# Side-chain edits in a nanobody against a Streptomyces ANTAR domain protein

The nanobody covers a mostly helical surface on its target, an ANTAR domain-containing protein from Streptomyces. Leucines and a methionine lie there alongside polar, charged and loop residues. All structures and outcomes here are computed predictions, plausible but unverified by experiment.

Target: MPGATTPCEERRLLTAGDSARNVDLVAEVLELRSENVELNKALSSRAVIDQARGMVMALAPCSSAPAWGLLVEVSQHCNVKLREVAAALVATTEGEPLPRQMQRELRRALRRLNDRR

Starting nanobody: QVQLVESGGGLVQPGGSLRLSCAASGFTSGSYGMTWVRQAPGKGPEWIAVIWGDIPLNRTDSTKGRFTISRDNAKNTLYLQMTSLKPEDTALYYCAKLRLVGGSLYVKYRGPGTQVTVSS

Predicted complex (target, then binder):
């Protein structure tokens, strides 16, 4: 029968006599797993932010740097995370209206961007 | 299902004005970005104006200041007010719904269009 060793047996071995060095390795593994979770969250946030930036670039229209600046401006004035601004902008393509404050700040940011042109 | 029907086109002299209408059915157009696109004979489509939320946006310099996009959400209707019309504005005008696909914006669900002809 394949699969003779299980995680339960591994946990028993760890508790049954681990040296200080083995405990340090377990702590390092847990830290690396936590970092991996945070990195995956960061990658997911970048995807939606990149989509929102592409939307602003197409709609304004403008290049990437001004589009990034617009997203940051809306985030700062609304006091919400950049990812949340981006997610709200992307959701408008699926029929969700922007929150009222975000709509106002987006309009102001787009007006300022257009005035520079 | 989803339908967009353009109207209000016609023959007009240079310097004239027209208001195009786009009646939407099968969806709530006010919940989406909506746009006007035109296509002149022998040319590719030109994306001329967008309304996103309550924000009108001009896409082309040649129509800036002359064309205004707006909508009446109670009537589920999109408008394009055109003034100071020029012969180069002669085209078939479509309204469309914006759609995000793979991080890019596309137009979708256009109607048959309404012809605008500017000629003296």
């Amino acid at each position: 029968m394949p699969g003779a060793t299980t995680p339960c047996e591994e946990r028993r071995l760890l508790t049954a006599g681990d040296s200080a060095r083995n405990v340090d390795l377990v702590a390092e593994v847990l830290e690396l797993r936590s970092e991996n979770v945070e990195l995956n969250k960061a990658l997911s946030s970048r995807a939606v932010i990149d989509q929102a930036r592409g939307m602003v670039m197409a709609l304004a229209p403008c290049s990437s740097a001004p589009a990034w600046g617009l997203l940051v401006e809306v985030s700062q004035h609304c006091n919400v995370k950049l990812r949340e601004v981006a997610a709200a902008l992307v959701a408008t393509t699926e029929g969700e209206p922007l929150p009222r404050q975000m709509q106002r700040e987006l309009r102001r940011a787009l007006r300022r961007l257009n005035d520079r042109r | 299902q989803v339908q967009l029907v353009e109207s209000g086109g016609g023959l007009v002299q240079p310097g004239g004005s027209l208001r195009l209408s786009c009646a939407a059915s099968g969806f709530t157009s006010g919940s989406y970005g909506m746009t006007w696109v035109r296509q002149a004979p022998g040319k590719g489509p030109e994306w001329i104006a967008v309304i996103w939320g309550d924000i009108p946006l001009n896409r082309t310099d040649s129509t800036k200041g002359r064309f205004t996009i707006s909508r009446d959400n109670a009537k589920n209707t999109l408008y394009l007010q055109m003034t100071s019309l020029k012969p180069e504005d002669t085209a078939l005008y479509y309204c469309a719904k914006l759609r995000l696909v793979g991080g890019s914006l596309y137009v979708k669900y256009r109607g048959p269009g309404t012809q605008v002809t500017v000629s003296s």

Numbering runs sequentially along each chain, not by an antibody scheme. Each candidate edits the working design, the best nanobody so far, whose binding loops are CDR1, CDR2 and CDR3. Residues belong to the nanobody unless identified as the target's.

## Valine in place of Trp52

Trp52 in CDR2 rests against target Met55, Leu59, Leu89 and Leu106 and hydrogen-bonds to target Thr92. Scoring the edit suggests far poorer binding. No reliable bound arrangement emerges, probably because valine cannot span this hydrophobic patch or supply the hydrogen bond.

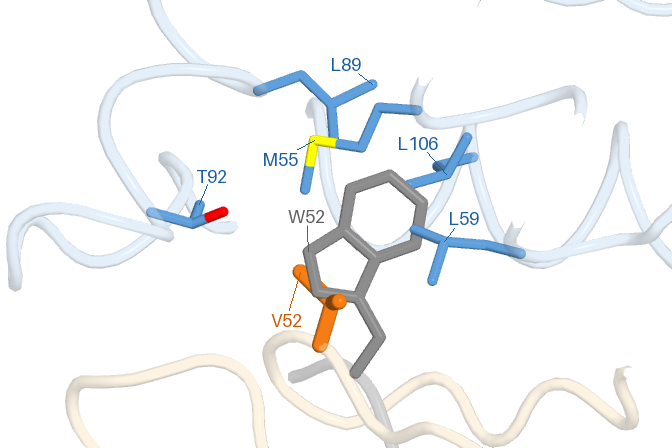
Valine (new, orange) replaces Trp52 (old, gray) among target Met55, Leu59, Leu89, Thr92 and Leu106 (blue). Dashes in these pictures mark polar contacts in a single prediction; the text follows the consensus of the predictions, so the two can differ.

## Serine in place of Gly103

Gly103 in CDR3 grazes target Gln51 and Gly54. One would expect the serine variant to bind more tightly, and it becomes the working design. Serine also brushes target Asp50 and Met55, while framework Trp47 loses contact with target Leu59. A new hydrogen bond from the Gly102 backbone to target Gln51 may explain the gain.

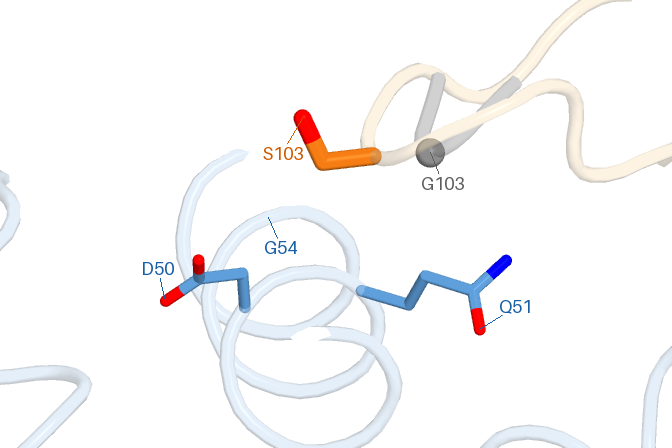
Serine replaces Gly103 near target Asp50, Gln51 and Gly54.

## Asparagine in place of Ser31, aspartate in place of Trp52

Ser31 in CDR1 touches target Gly95, and Trp52 covers the hydrophobic patch. Following these edits, the modelled complex is far less stable, with no dependable structure. Burying aspartate's charge is a likely cost, though this candidate cannot separate the edits.

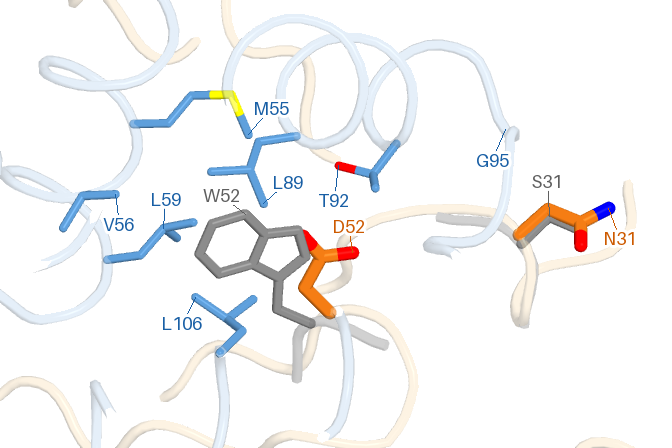
Asn31 and Asp52 are laid onto the earlier pose near target Met55, Leu59 and Gly95.

## Aspartate in place of Trp52, glycine in place of Ile55

Alongside Trp52, Ile55 in CDR2 lies against target Leu106, Arg107 and Leu110. Scoring this pair suggests much poorer binding. The nanobody cannot be placed confidently, plausibly because two neighbouring hydrophobic contacts disappear together.

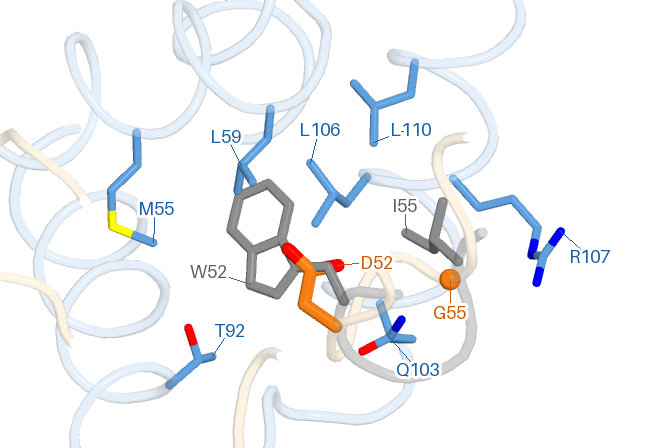
Asp52 and Gly55 are laid onto the earlier pose near target Leu59, Leu106 and Leu110.

## Glycine in place of Leu100, arginine in place of Ser103

In CDR3, Leu100 contacts target Gln51, Met55, Val90 and Thr93, while Ser103 skims the surface. One would expect this variant to bind more weakly. Gly100 only grazes target Thr93, Arg103 finds no lasting partner, and the Gly102 hydrogen bond disappears. New packing by Val101 and Ile55 apparently cannot compensate.

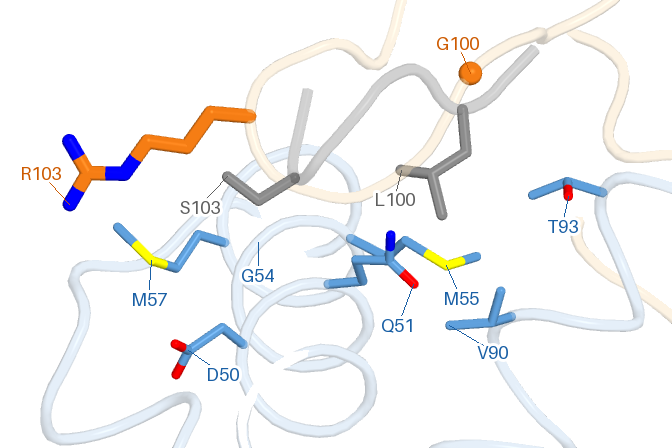
Gly100 and Arg103 appear with target Gln51, Met55, Val90 and Thr93.

## Glutamate in place of Tyr32, histidine in place of Leu105

Tyr32 in CDR1 lies along target Thr93, Glu94 and Gly95, and Leu105 in CDR3 meets target Met55, Ala58 and Leu59. Following these edits, the predicted complex is much less stable, and its geometry is uncertain. Glutamate may repel target Glu94, and histidine may be too polar for leucine's site.

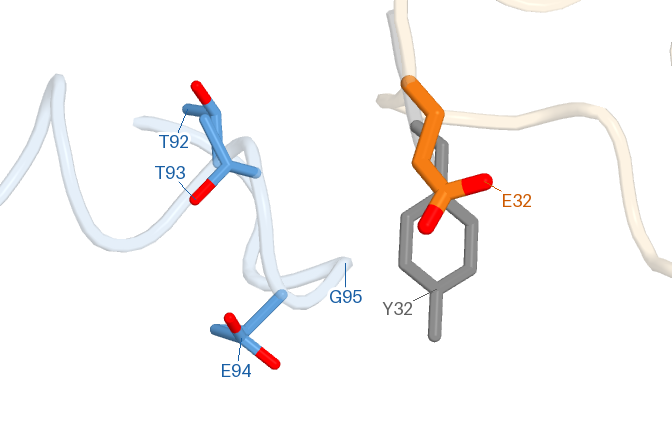
Glutamate replaces Tyr32 beside target Thr93, Glu94 and Gly95.

## Tryptophan in place of Leu57, tyrosine in place of Leu100

Leu57 in CDR2 touches target Leu59, while Leu100's partners include target Met55 and Val90. Scoring the pair suggests far poorer binding. No trustworthy pose remains to explain why, although either aromatic ring could be too bulky.

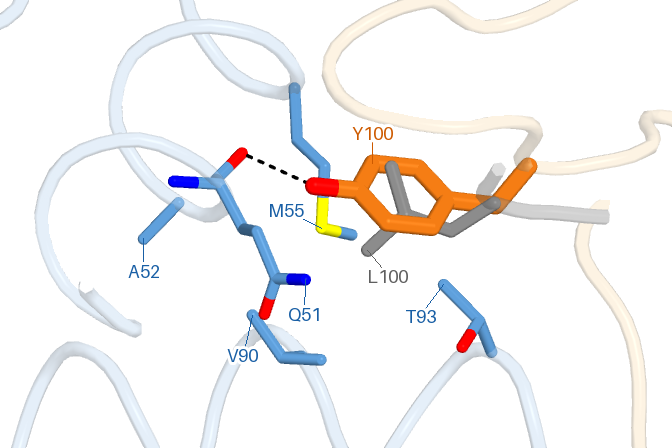
Tyrosine replaces Leu100 near target Gln51, Met55, Val90 and Thr93.

## Arginine in place of Tyr32, histidine in place of Asp54

Tyr32 covers target Thr93 through Gly95. Asp54 in CDR2 hydrogen-bonds to target Gln103 and forms a salt bridge with target Arg107. One would expect this candidate to bind less tightly. Arg32 gains a hydrogen bond to the backbone of target Glu94, but His54 only brushes aspartate's partners. The lost salt bridge may contribute to the decline.

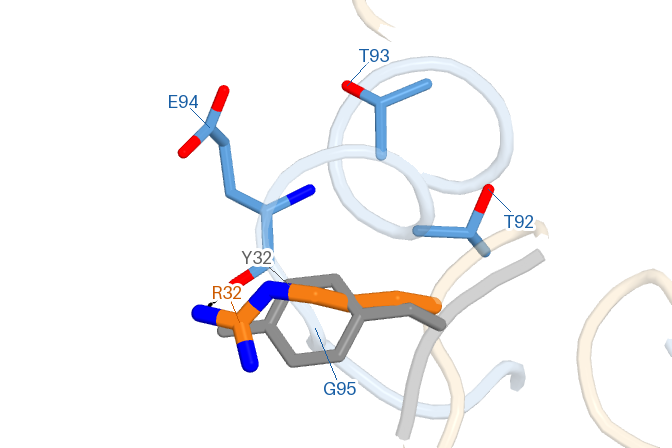
Arginine replaces Tyr32 beside target Thr93, Glu94 and Gly95.

## Aspartate in place of Trp52

Trp52 still spans the patch around target Leu59 and Leu89. Following this single edit, the computed complex is far less stable and has no convincing pose. Aspartate alone could therefore account for both earlier pairs containing it, which leaves their other edits unjudged.

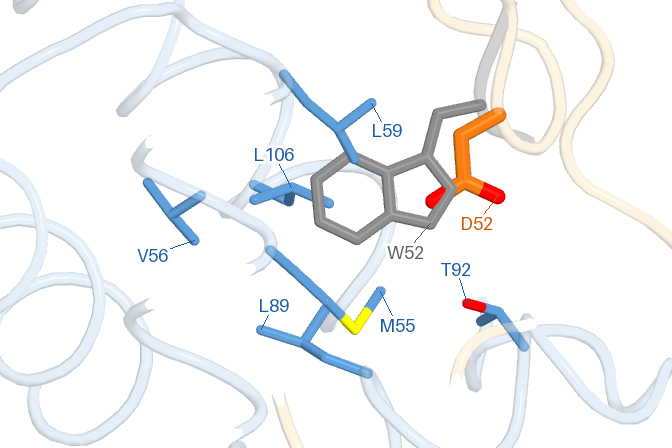
Asp52 is laid onto the earlier pose among target Met55, Leu59, Leu89 and Leu106.

## Isoleucine in place of Gly33, leucine in place of Trp52

Gly33 in CDR1 has no consistent contact, whereas Trp52 reaches across the patch to target Thr92. Scoring these edits suggests better binding, and both are carried forward. Leu52 touches target Thr92 and Leu106, Ile33 meets target Leu59 and Thr92, and the Asp54 backbone bonds to target Gln103. The two aliphatic side chains may share tryptophan's former role.

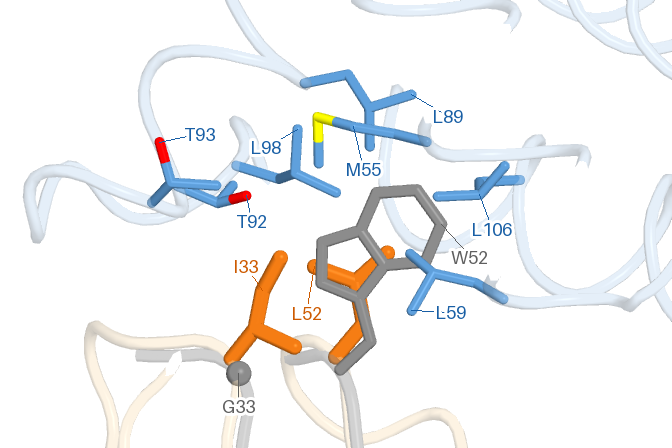
Ile33 and Leu52 appear with target Leu59, Thr92 and Leu106.

## Methionine in place of both Leu57 and Leu100

Leu57 now touches target Leu59 and Leu110, and Leu100 retains target Gln51, Met55, Val90 and Thr93. One would expect this variant to bind about as tightly, so the leucines stay. Met57 keeps the same partners, while Met100 loses target Val90 and Thr93. A new backbone hydrogen bond between Ile33 and target Thr92 may offset that loss.

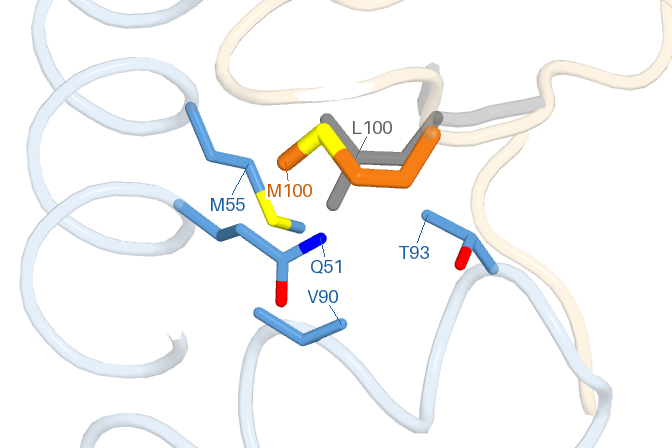
Methionine replaces Leu100 near target Gln51, Met55, Val90 and Thr93.

## Leucine in place of Ser31, tryptophan in place of Leu52

Ser31 contacts target Gly95, and Leu52 contacts target Thr92 and Leu106. Following these edits, the predicted complex is more stable, making this the working design. Leu31 keeps serine's contact. Trp52 regains its hydrogen bond and covers target Met55, Val56, Leu59, Leu89, Leu106 and Leu110. That broader packing is a plausible cause, though neither edit is isolated.

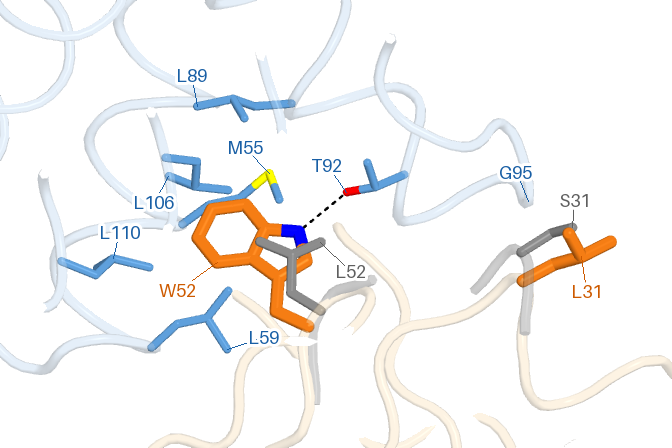
Leu31 and Trp52 appear with target Met55, Leu59, Thr92, Gly95 and Leu106.

## Aspartate in place of Trp52, with Ile33 present

Trp52 now shares target Leu59 with Ile33. Scoring aspartate here suggests far poorer binding, with no reliable placement. Ile33 apparently cannot make up for exchanging the ring for a charge.

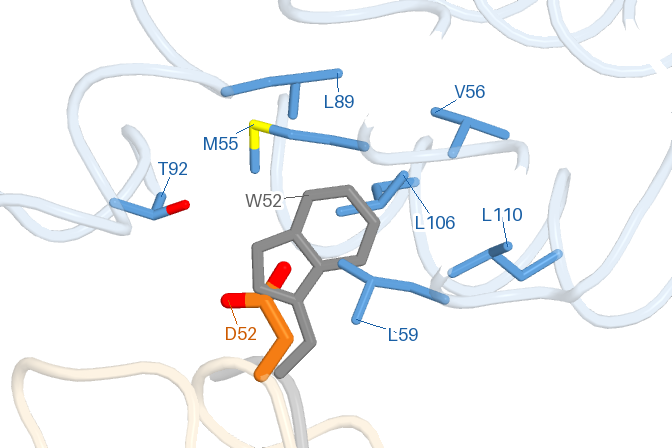
Asp52 is laid onto the earlier pose among target Val56, Leu59, Leu106 and Leu110.

## Aspartate in place of Trp52, glycine in place of Ile55, with Ile33 present

Both old side chains press against target Leu106 and Leu110. One would expect this variant to bind much more weakly. Its pose is again unresolved, consistent with losing the hydrophobic centre of the interface.

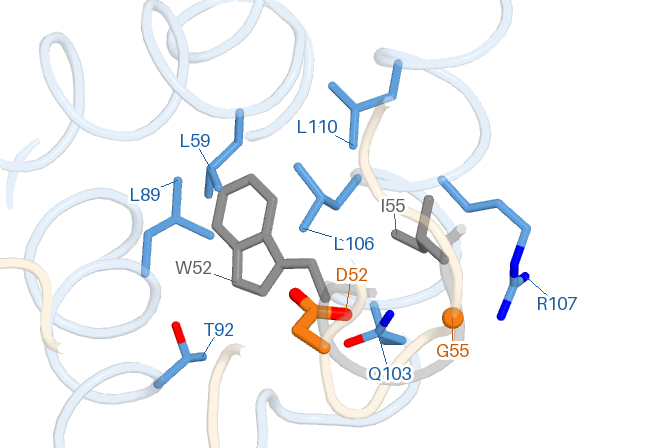
Asp52 and Gly55 are laid onto the earlier pose near target Leu106, Arg107 and Leu110.

## Histidine in place of Tyr32, asparagine in place of Leu105

Tyr32 rests on target Thr93 through Gly95, and Leu105 on target Met55 and Leu59. Following these edits, the modelled complex is less stable. His32 makes only glancing contact and Asn105 none that persists. Leu100 loses some packing and Gly102 its hydrogen bond, suggesting that CDR3 loosens.

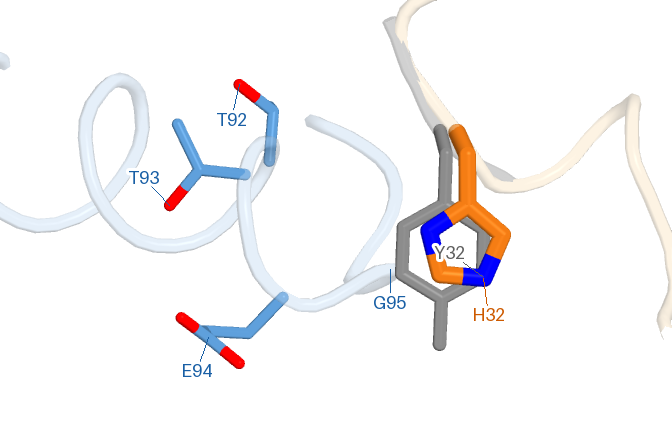
Histidine replaces Tyr32 beside target Thr93, Glu94 and Gly95.

## Valine in place of Arg59

Arg59 in CDR2 hydrogen-bonds to the backbone of target Ala58 and touches target Pro61. Scoring valine suggests essentially unchanged binding, and arginine stays. Valine only skims target Ala58, Leu59 and Pro61, so arginine's contacts probably add little.

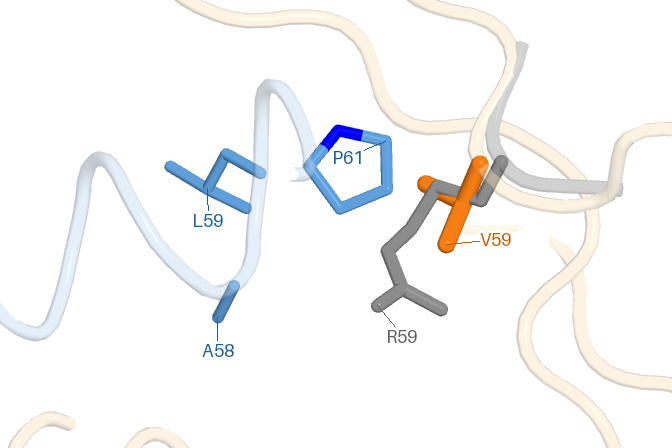
Valine replaces Arg59 near target Ala58, Leu59 and Pro61.

## Arginine in place of Ile55, valine in place of Leu98

Ile55 sits against target Leu106, Arg107 and Leu110, while Leu98 in CDR3 grazes target Leu59 and Thr93. One would expect this candidate to bind far more weakly. Val98 still brushes target Thr93, but Arg55 loses the leucine contacts and lies close to target Arg107. Charge repulsion and lost packing are likely contributors, though the edits are not tested separately.

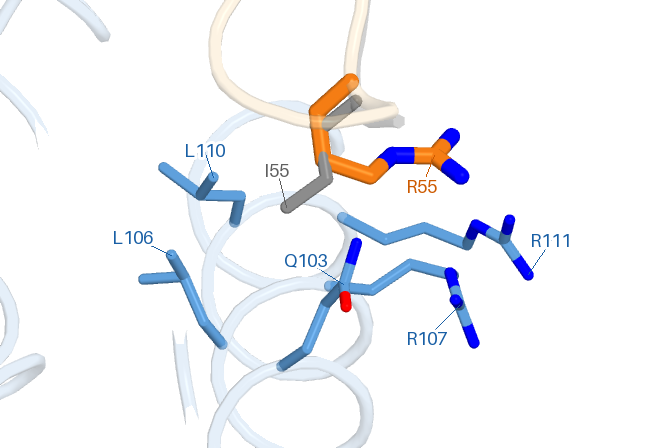
Arginine replaces Ile55 near target Leu106, Arg107 and Leu110.

## Asparagine in place of Leu31

Leu31 touches target Gly95. Following this edit, the predicted complex is about equally stable, and leucine stays. Asparagine keeps the contact, which suggests that this position need not be hydrophobic.

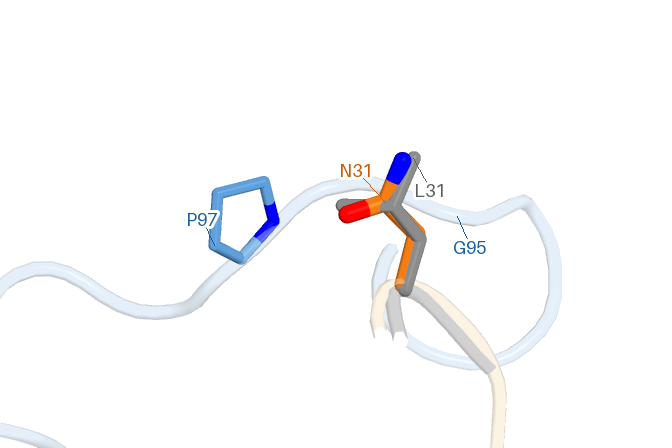
Asparagine replaces Leu31 near target Gly95 and Pro97.

## The final design

The best design overall carries leucine in place of Ser31, isoleucine in place of Gly33 and serine in place of Gly103. It has a confidently modelled interface and is predicted to bind far better than the start.

Final nanobody: QVQLVESGGGLVQPGGSLRLSCAASGFTSGLYIMTWVRQAPGKGPEWIAVIWGDIPLNRTDSTKGRFTISRDNAKNTLYLQMTSLKPEDTALYYCAKLRLVGSSLYVKYRGPGTQVTVSS

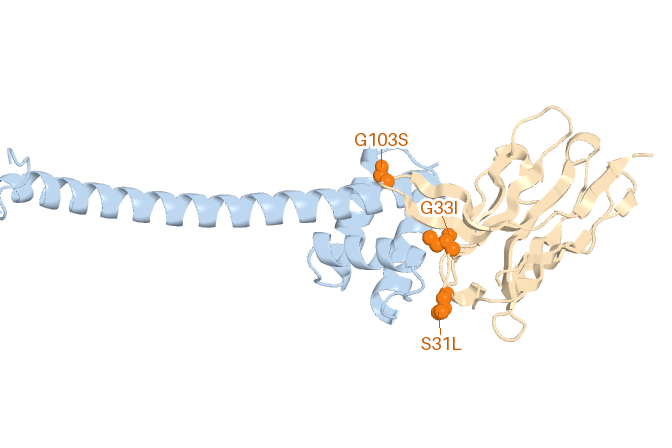
The final complex shows the target in pale blue and the nanobody in pale orange, with Leu31, Ile33 and Ser103 as orange spheres.

## What this target wants from a binder

The predictions favor broad hydrophobic coverage of target Met55, Leu59, Leu89, Leu106 and Leu110. Trp52 provides most of it, supported by Ile33 and Ile55, and leucine also serves at position 52 when paired with Ile33. Around this centre, the favored designs keep nonaromatic hydrophobic side chains at 57, 100 and 105, tyrosine at 32, and aspartate at 54 facing target Arg107, although those preferences rest on paired edits. Serine at 103 helps on its own, while positions 31 and 59 tolerate the single edits tried.

The predictions argue most clearly against valine or aspartate at 52. More tentatively, they disfavor placing like charges beside target Glu94 or Arg107, and exchanging the leucines at 57, 100 and 105 for aromatic, polar or glycine residues.